Designing a minibinder for a Bacteroidota four helix bundle protein

The target is a four helix bundle protein from Bacteroidota, possibly one domain of a longer chain. Its sequence: MHNYQELKIWQEGRKLVKEIYLISAGFPKEEMYGLTSQIRRAAVSVPSNIAEETGRASDVEFQRFLDFALGSLFELETQTILANDLEYLKTEDFERVSLMIKSLIKMIVKFKSIL

The site is mostly helical and brings together residues from both ends and the middle of that sequence. Our first lead against it is a 68-residue minibinder: WEEFFARIALNIHAQTPGGDLNIVAADLIEMFNLNPEKERDAKKIEYGLQLASGKITQSEAVELLRRL

In silico complex, binder last:
């Protein structure tokens, strides 16, 4: 059993993926292979990169995957802003997801500082 | 995994001003989403603090964690 599922950052990443799928389901059908596909891929990459600690080889390698997760979060944040600019999101959905992204970024930065 | 937990407990303590064990416990709970009301999680916290305070060695902490 991989224990990365015990990490708060992984669990919050999992919740974020669900939220992104829910809010992007309302995007126009024209975006199915555009913004919808891109935002979902960025979201899934977050917990996926956190889970890549499987080797337990070193904290340096874990930090690299946490950096990849942060990159995906910055991409996701940008795509969420673009979706909001295009009026694909309700204000409350945009605000909620934006706070989730910012919170997870802070948690991962803290986590990296402890490694 | 137990070794990772032990290293994190030591690293938190090393970064904590004055070595305040309440801060070490809070950070362990946050990072590993522990519930202090659950016996297994309470023991993880206890062993992490015993390691951080120097009451047990890292090898001893890892062995205790593996038995949970």
């Amino acid at each position: 059993m991989h224990n990365y599922q015990e990490l708060k950052i992984w669990q919050e990443g999992r919740k974020l993926v669900k939220e992104i799928y829910l809010i992007s389901a309302g995007f126009p059908k024209e975006e199915m292979y555009g913004l919808t596909s891109q935002i979902r891929r960025a979201a899934v990459s977050v917990p996926s990169n956190i889970a890549e600690e499987t080797g337990r080889a070193s904290d340096v390698e874990f930090q690299r995957f946490l950096d990849f997760a942060l990159g995906s979060l910055f991409e996701l944040e940008t795509q969420t802003i673009l979706a909001n600019d295009l009026e694909y999101l309700k204000t409350e959905d945009f605000e909620r997801v934006s706070l989730m992204i910012k919170s997870l970024i802070k948690m991962i930065v803290k986590f990296k500082s402890i490694l | 995994w137990e070794e990772f937990f032990a290293r994190i407990a030591l690293n938190i303590h090393a970064q904590t001003p004055g070595g305040d064990l309440n801060i070490v416990a809070a950070d362990l709970i946050e990072m590993f989403n522990l519930n202090p009301e659950k016996e297994r999680d309470a023991k993880k916290i206890e062993y992490g603090l015993q390691l951080a305070s120097g009451k047990i060695t890292q090898s001893e902490a890892v062995e205790l964690l593996r038995r949970l």

The target offers hydrophobic L7, F62, F111, I114 and L115, along with charged or polar E6, K8, Q11, D59, K110 and S113. Every structure and change in binding here is computed, not measured. Each variant edits the current lead, the best binder so far, and replaces it only if predicted to bind better.

1. Claim: the variant with F4->I and R40->D binds about as well as the current lead. True or false? Prediction: false; it binds far worse. F4, in the binder's first helix, nestles against target F62, F111 and L115, whereas isoleucine only grazes target E53 and F62. In the third helix, R40 gives up a faint contact with target E6, and binder W1 also loses its hydrogen bond to E6. Lost aromatic packing is a plausible cause, but the two edits cannot be separated.

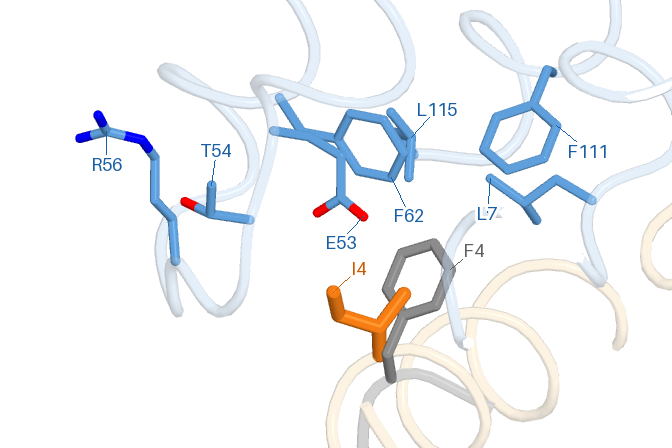
F4->I near target F62, F111 and L115, with the old side chain gray, the new one orange and target residues blue. In every panel, a dashed line is a polar contact in that particular model; the discussion ignores those that don't recur across predictions.

2. Does F32->L weaken binding? Prediction: yes, it does. In the binder's second helix, F32 rests on target L7, while the smaller leucine only brushes target E6 and L7. Neighboring binder N33 also loses its hold on target Q11. The ring probably supplies reach that leucine lacks.

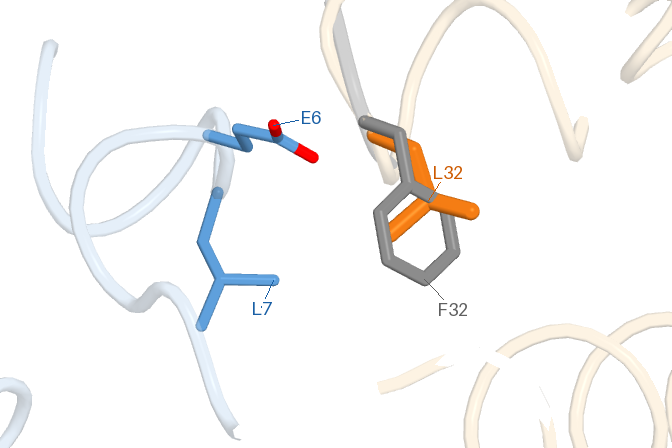
F32->L beside target E6 and L7.

3. What happens to binding with W1->N and I12->F? Prediction: it likely goes down. W1, at the binder's tip, lies against target N3 and L7 and hydrogen bonds to E6; asparagine trades all this for contact with target M1. Binder position 12, in the first helix, meets target I114 either way. Losing tryptophan's broad ring seems the likelier cause, though neither edit is isolated.

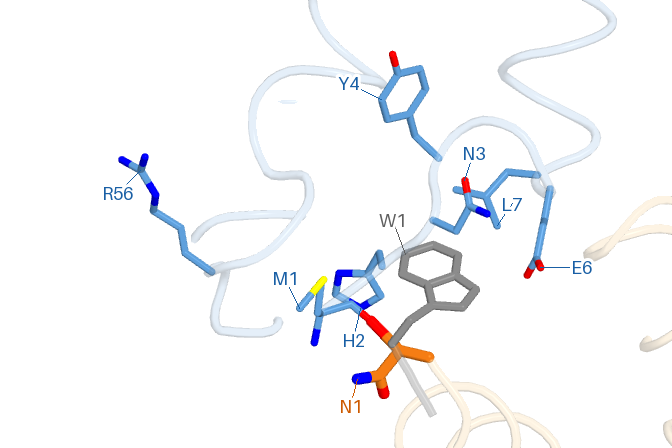
W1->N near target M1, N3, E6 and L7.

4. Claim: the A52->V variant and the current lead bind about equally. True or false? Prediction: true, about equally. Neither side chain at this spot in the binder's third helix makes lasting contact with the target, which probably explains the indifference. We keep alanine.

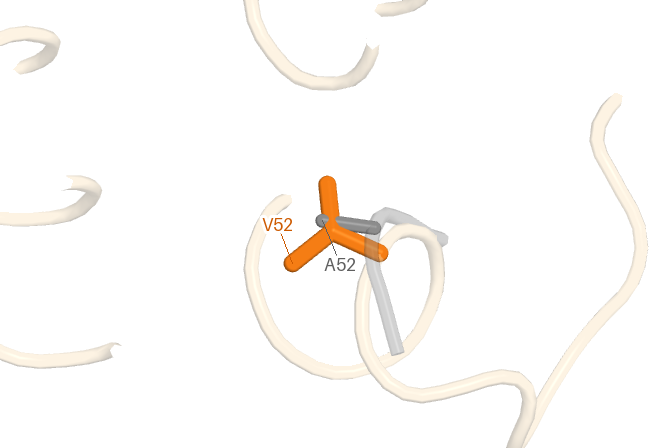
A52->V, with no target residue close enough to draw.

5. Do D27->E and M31->I together weaken binding? Prediction: no, they strengthen it. Both sit in the binder's second helix. Position 27 keeps its salt bridge to target K110, and position 31 keeps its backbone hydrogen bond with target K8 and its packing against F111 and I114. These unchanged contacts do not explain the gain, although glutamate's reach or isoleucine's rigidity might help. Both edits enter the current lead.

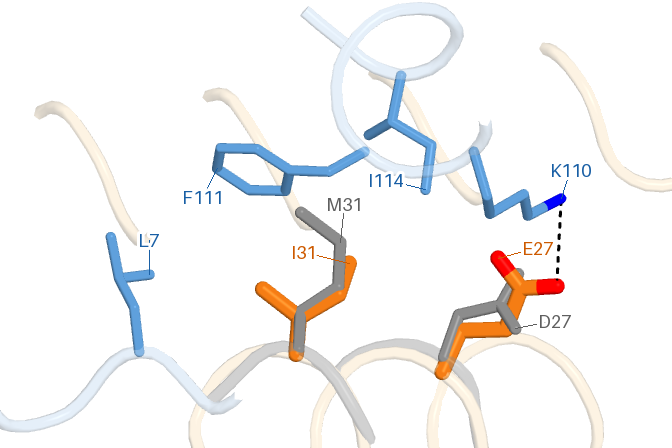
D27->E and M31->I with target L7, K110, F111 and I114.

6. What happens to binding in the F4->G variant? Prediction: it likely falls. Glycine has no side chain, so the contacts with target F62, F111 and L115 vanish, and binder W1 again loses its hydrogen bond to target E6. This single edit suggests that the ring matters, though glycine may also loosen the helix.

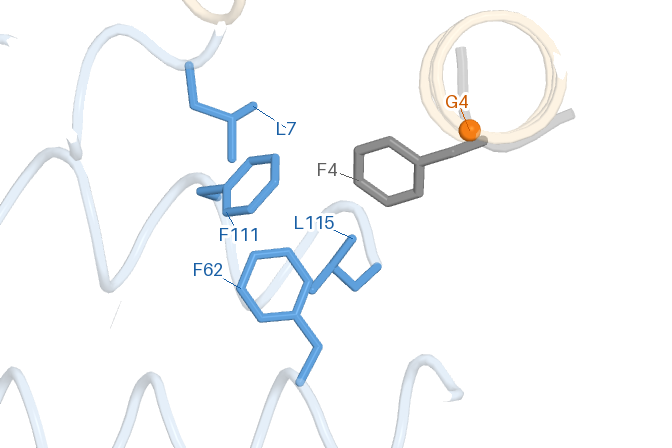
F4->G facing target L7, F62, F111 and L115.

7. Claim: making I12->F and K44->F leaves binding about the same. True or false? Prediction: false; the variant binds far worse. Binder position 12 still meets target I114. In the third helix, however, K44 forms a salt bridge with target E6, and uncharged phenylalanine finds no stable partner there. The missing charge pair may well be costly, but I12->F could share the blame.

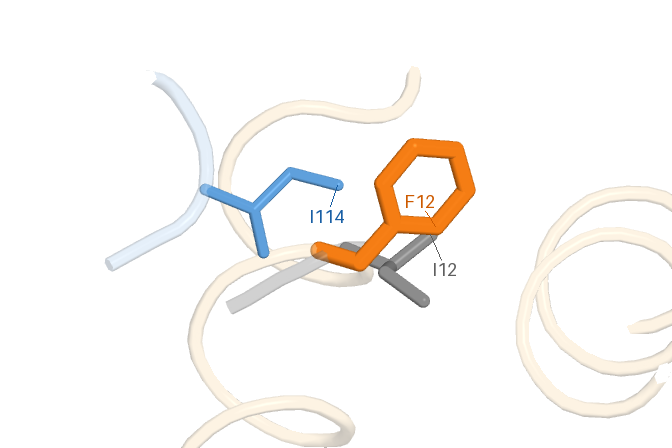
I12->F beside target I114.

8. Does I8->L weaken binding? Prediction: no, binding looks unaffected. Both isomers lean on target I114 from the binder's first helix, so this contact apparently tolerates either branching pattern. The current lead retains I8.

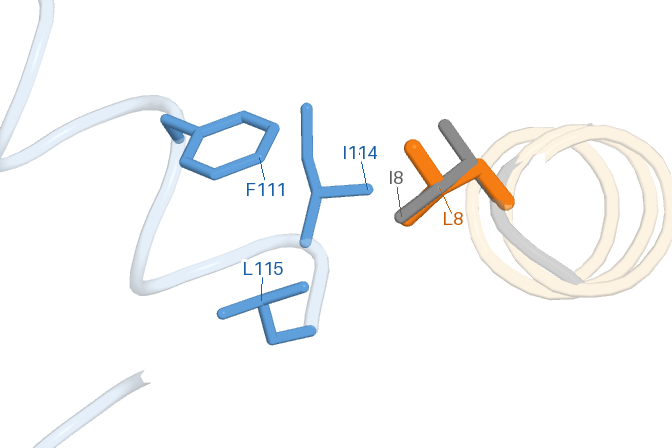
I8->L near target F111, I114 and L115.

9. What happens when F32->L is made again, now alongside binder E27 and I31? Prediction: binding likely goes down. Leucine settles against target E6 in place of L7. Exchanging a hydrophobic partner for a charged one looks like a poor trade, and both attempts point to the value of the ring on L7.

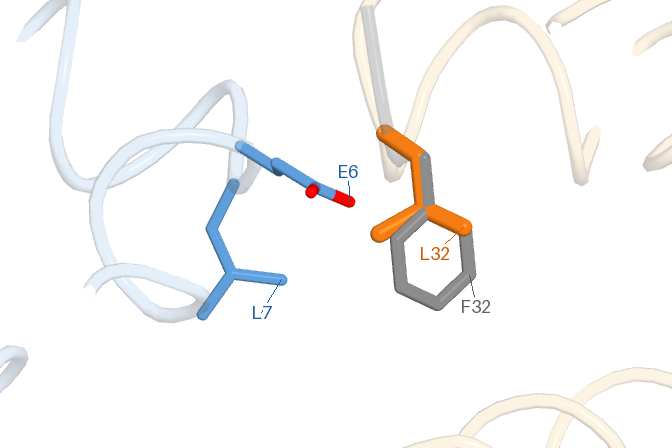
F32->L with target E6 and L7.

10. Claim: the I31->F variant matches the current lead in binding. True or false? Prediction: false; it binds worse. Phenylalanine preserves the contacts with target K8, F111 and I114 and adds K110, while binder N11 stops packing against target I114. Perhaps the bulky ring shifts the fit nearby. Touching more residues need not mean fitting better.

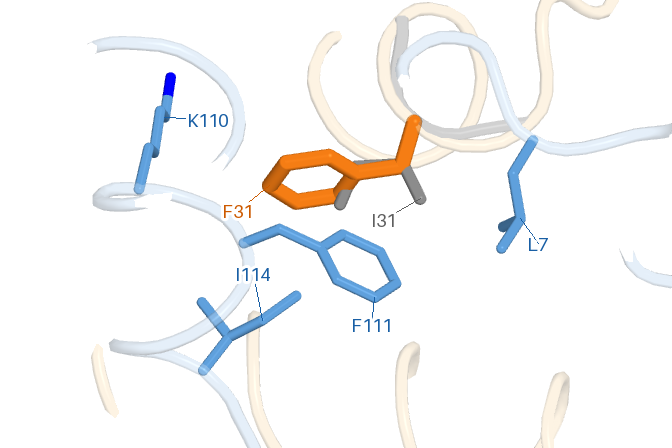
I31->F among target L7, K110, F111 and I114.

11. Does N33->T weaken binding? Prediction: no, it strengthens it. In the loop after the binder's second helix, N33 touches target K8 and Q11 and hydrogen bonds to Q11. Threonine keeps these contacts and adds hydrogen bonding to the backbone of target E6, including from its own backbone. Its compact, hydroxyl-bearing side chain probably helps seat the loop. T33 joins the current lead.

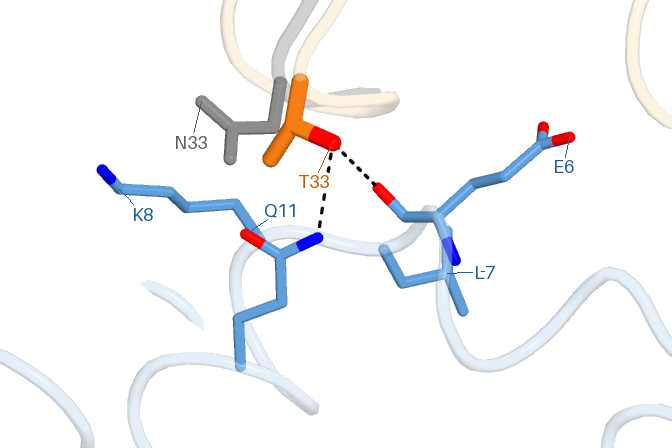
N33->T next to target E6, L7, K8 and Q11.

12. What happens to binding in the W1->Q variant? Prediction: it likely drops. Tryptophan now spreads over target N3, Y4 and L7 while hydrogen bonding to E6, and glutamine merely skims N3. An amide can donate hydrogen bonds too, but seemingly cannot replace the large, flat ring.

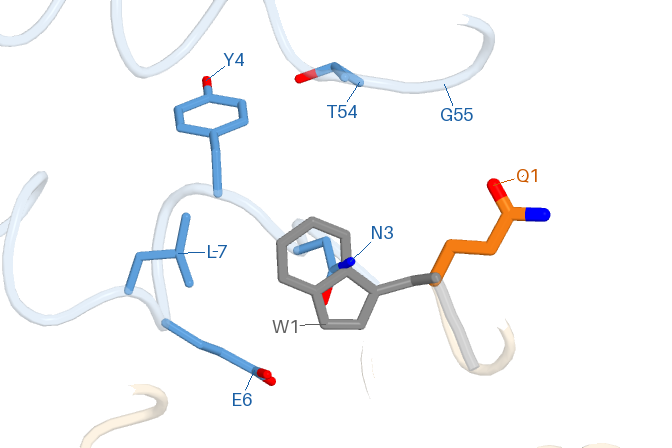
W1->Q near target N3, Y4, E6 and L7.

13. Claim: the variant with Q15->W and E30->W binds about as well as the current lead. True or false? Prediction: false; it binds far worse. Binder Q15, in the first helix, hydrogen bonds to the backbone of target S113, and binder E30, in the second, lies against target K8. The variant cannot be placed reliably on the target, so its contacts are unknown, and crowding by the tryptophans is only a guess.

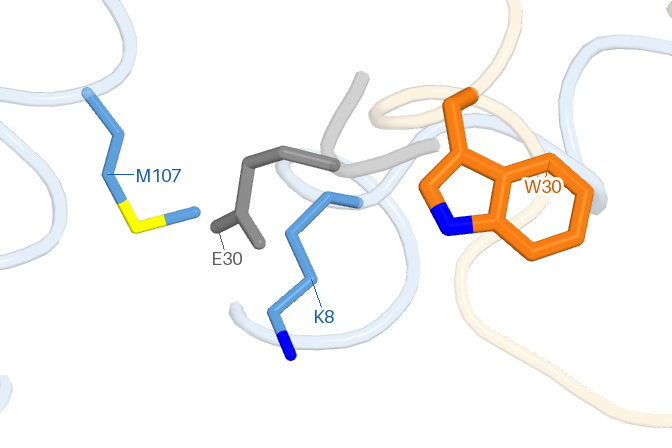
E30->W near target K8 and M107, with the variant laid onto the earlier design's pose.

14. Do F4->L and E30->S weaken binding? Prediction: yes, they do. Leucine reaches target F62 but gives up F111 and L115, and serine hardly reaches target K8. Binder I8 picks up target F111 and L115, apparently without making up the difference. This fits a preference for phenylalanine at binder position 4, though the serine may contribute.

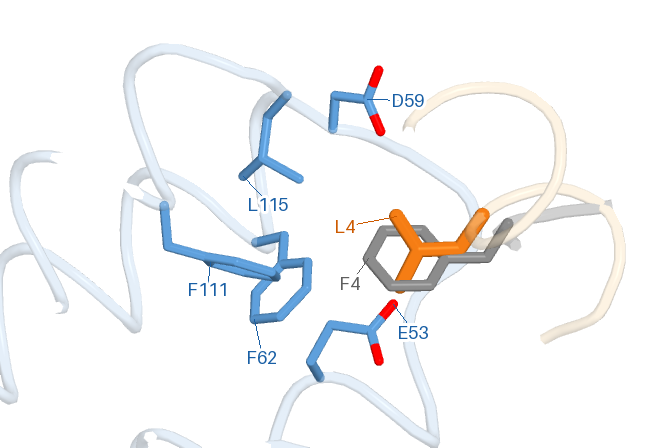
F4->L near target F62, F111 and L115.

15. What happens to binding in the Q15->N variant? Prediction: it likely goes down. The hydrogen bond to the backbone of target S113 gives way to a glancing contact. Asparagine carries the same amide on a chain one carbon shorter, so it probably falls short.

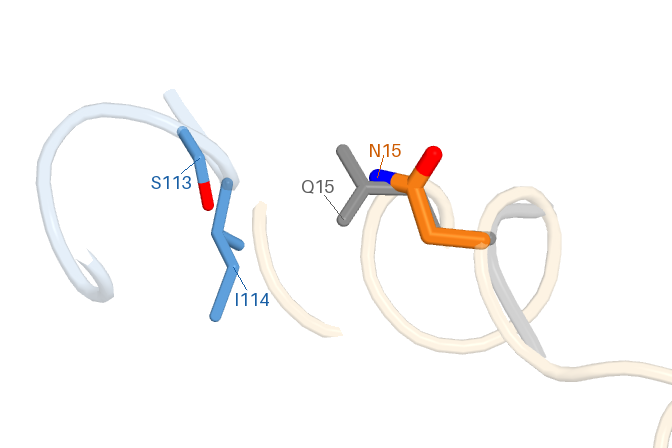
Q15->N beside target S113 and I114.

16. Claim: the K44->R variant and the current lead bind about equally. True or false? Prediction: false; the variant binds better. Arginine maintains the salt bridge with target E6, and binder W1 and F32 now press against E6 as well. Its broad guanidinium group may hold the glutamate where both rings can reach it. R44 is carried forward.

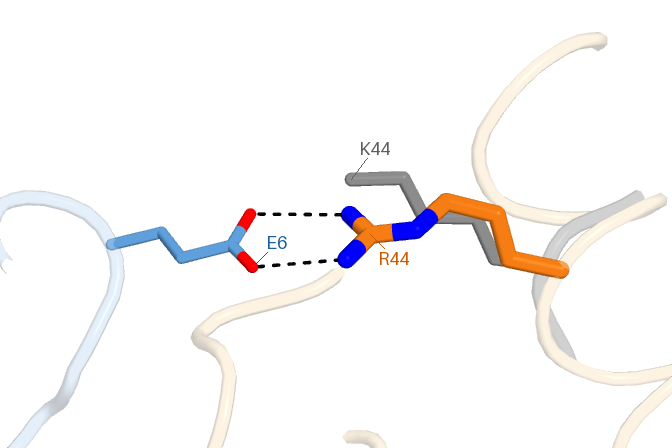
K44->R with target E6.

17. Does Q15->L weaken binding? Prediction: yes, it does. Leucine makes hydrophobic contact with target I114, but its side chain cannot hydrogen bond to target S113. Taken with the asparagine variant, this suggests that the position needs both glutamine's length and its polar end.

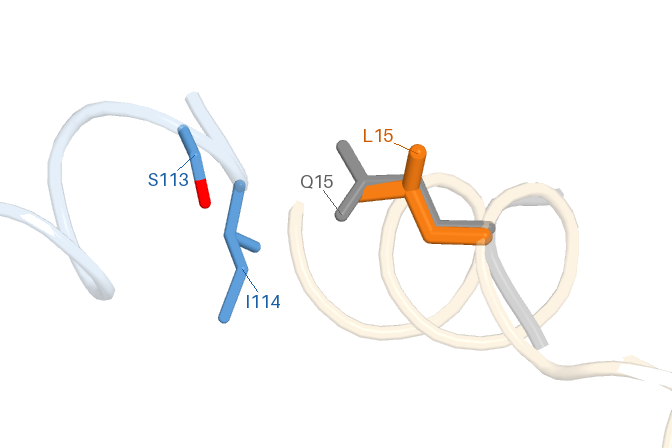
Q15->L beside target S113 and I114.

The best design overall carries D27->E, M31->I, N33->T and K44->R. It is predicted to bind far better than the start, with a confidently modelled interface. Its sequence: WEEFFARIALNIHAQTPGGDLNIVAAELIEIFTLNPEKERDAKRIEYGLQLASGKITQSEAVELLRRL

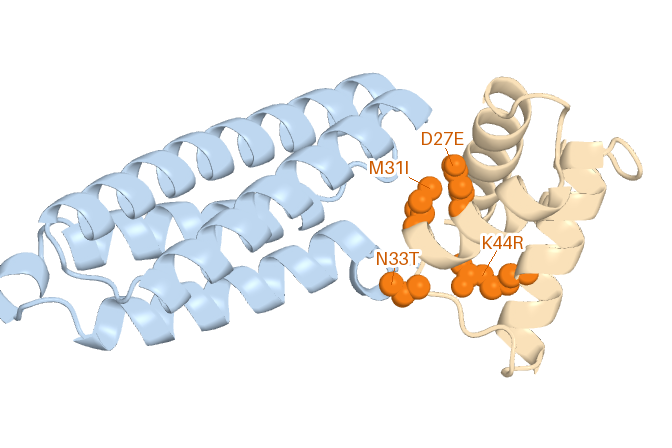
The final complex, with the target pale blue, the binder pale orange and side chains that differ from the start as orange spheres.

So what does this target want? The predictions favor aromatic rings on the binder: W1 over target N3, Y4, E6 and L7, F4 against target F62, F111 and L115, and F32 on target L7. Medium aliphatic side chains suit the surface around target F111 and I114, with isoleucine or leucine at binder position 8 and isoleucine preferred to phenylalanine at 31.

Among the binder's polar residues, the predictions favor Q15 for the backbone of target S113, T33 for target Q11 and the E6 backbone, and R44 for the charge of E6. Binder E27 pairs with target K110, though its benefit cannot be separated from that of I31. Binder R7 and N11 engage target D59 and I114 respectively, but remain untested. The predictions argue against shrinking the aromatic anchors, shortening Q15 or making it hydrophobic, and, less certainly because the evidence comes from paired edits, removing the positive charge at binder position 44 or adding large rings at 12, 15 or 30.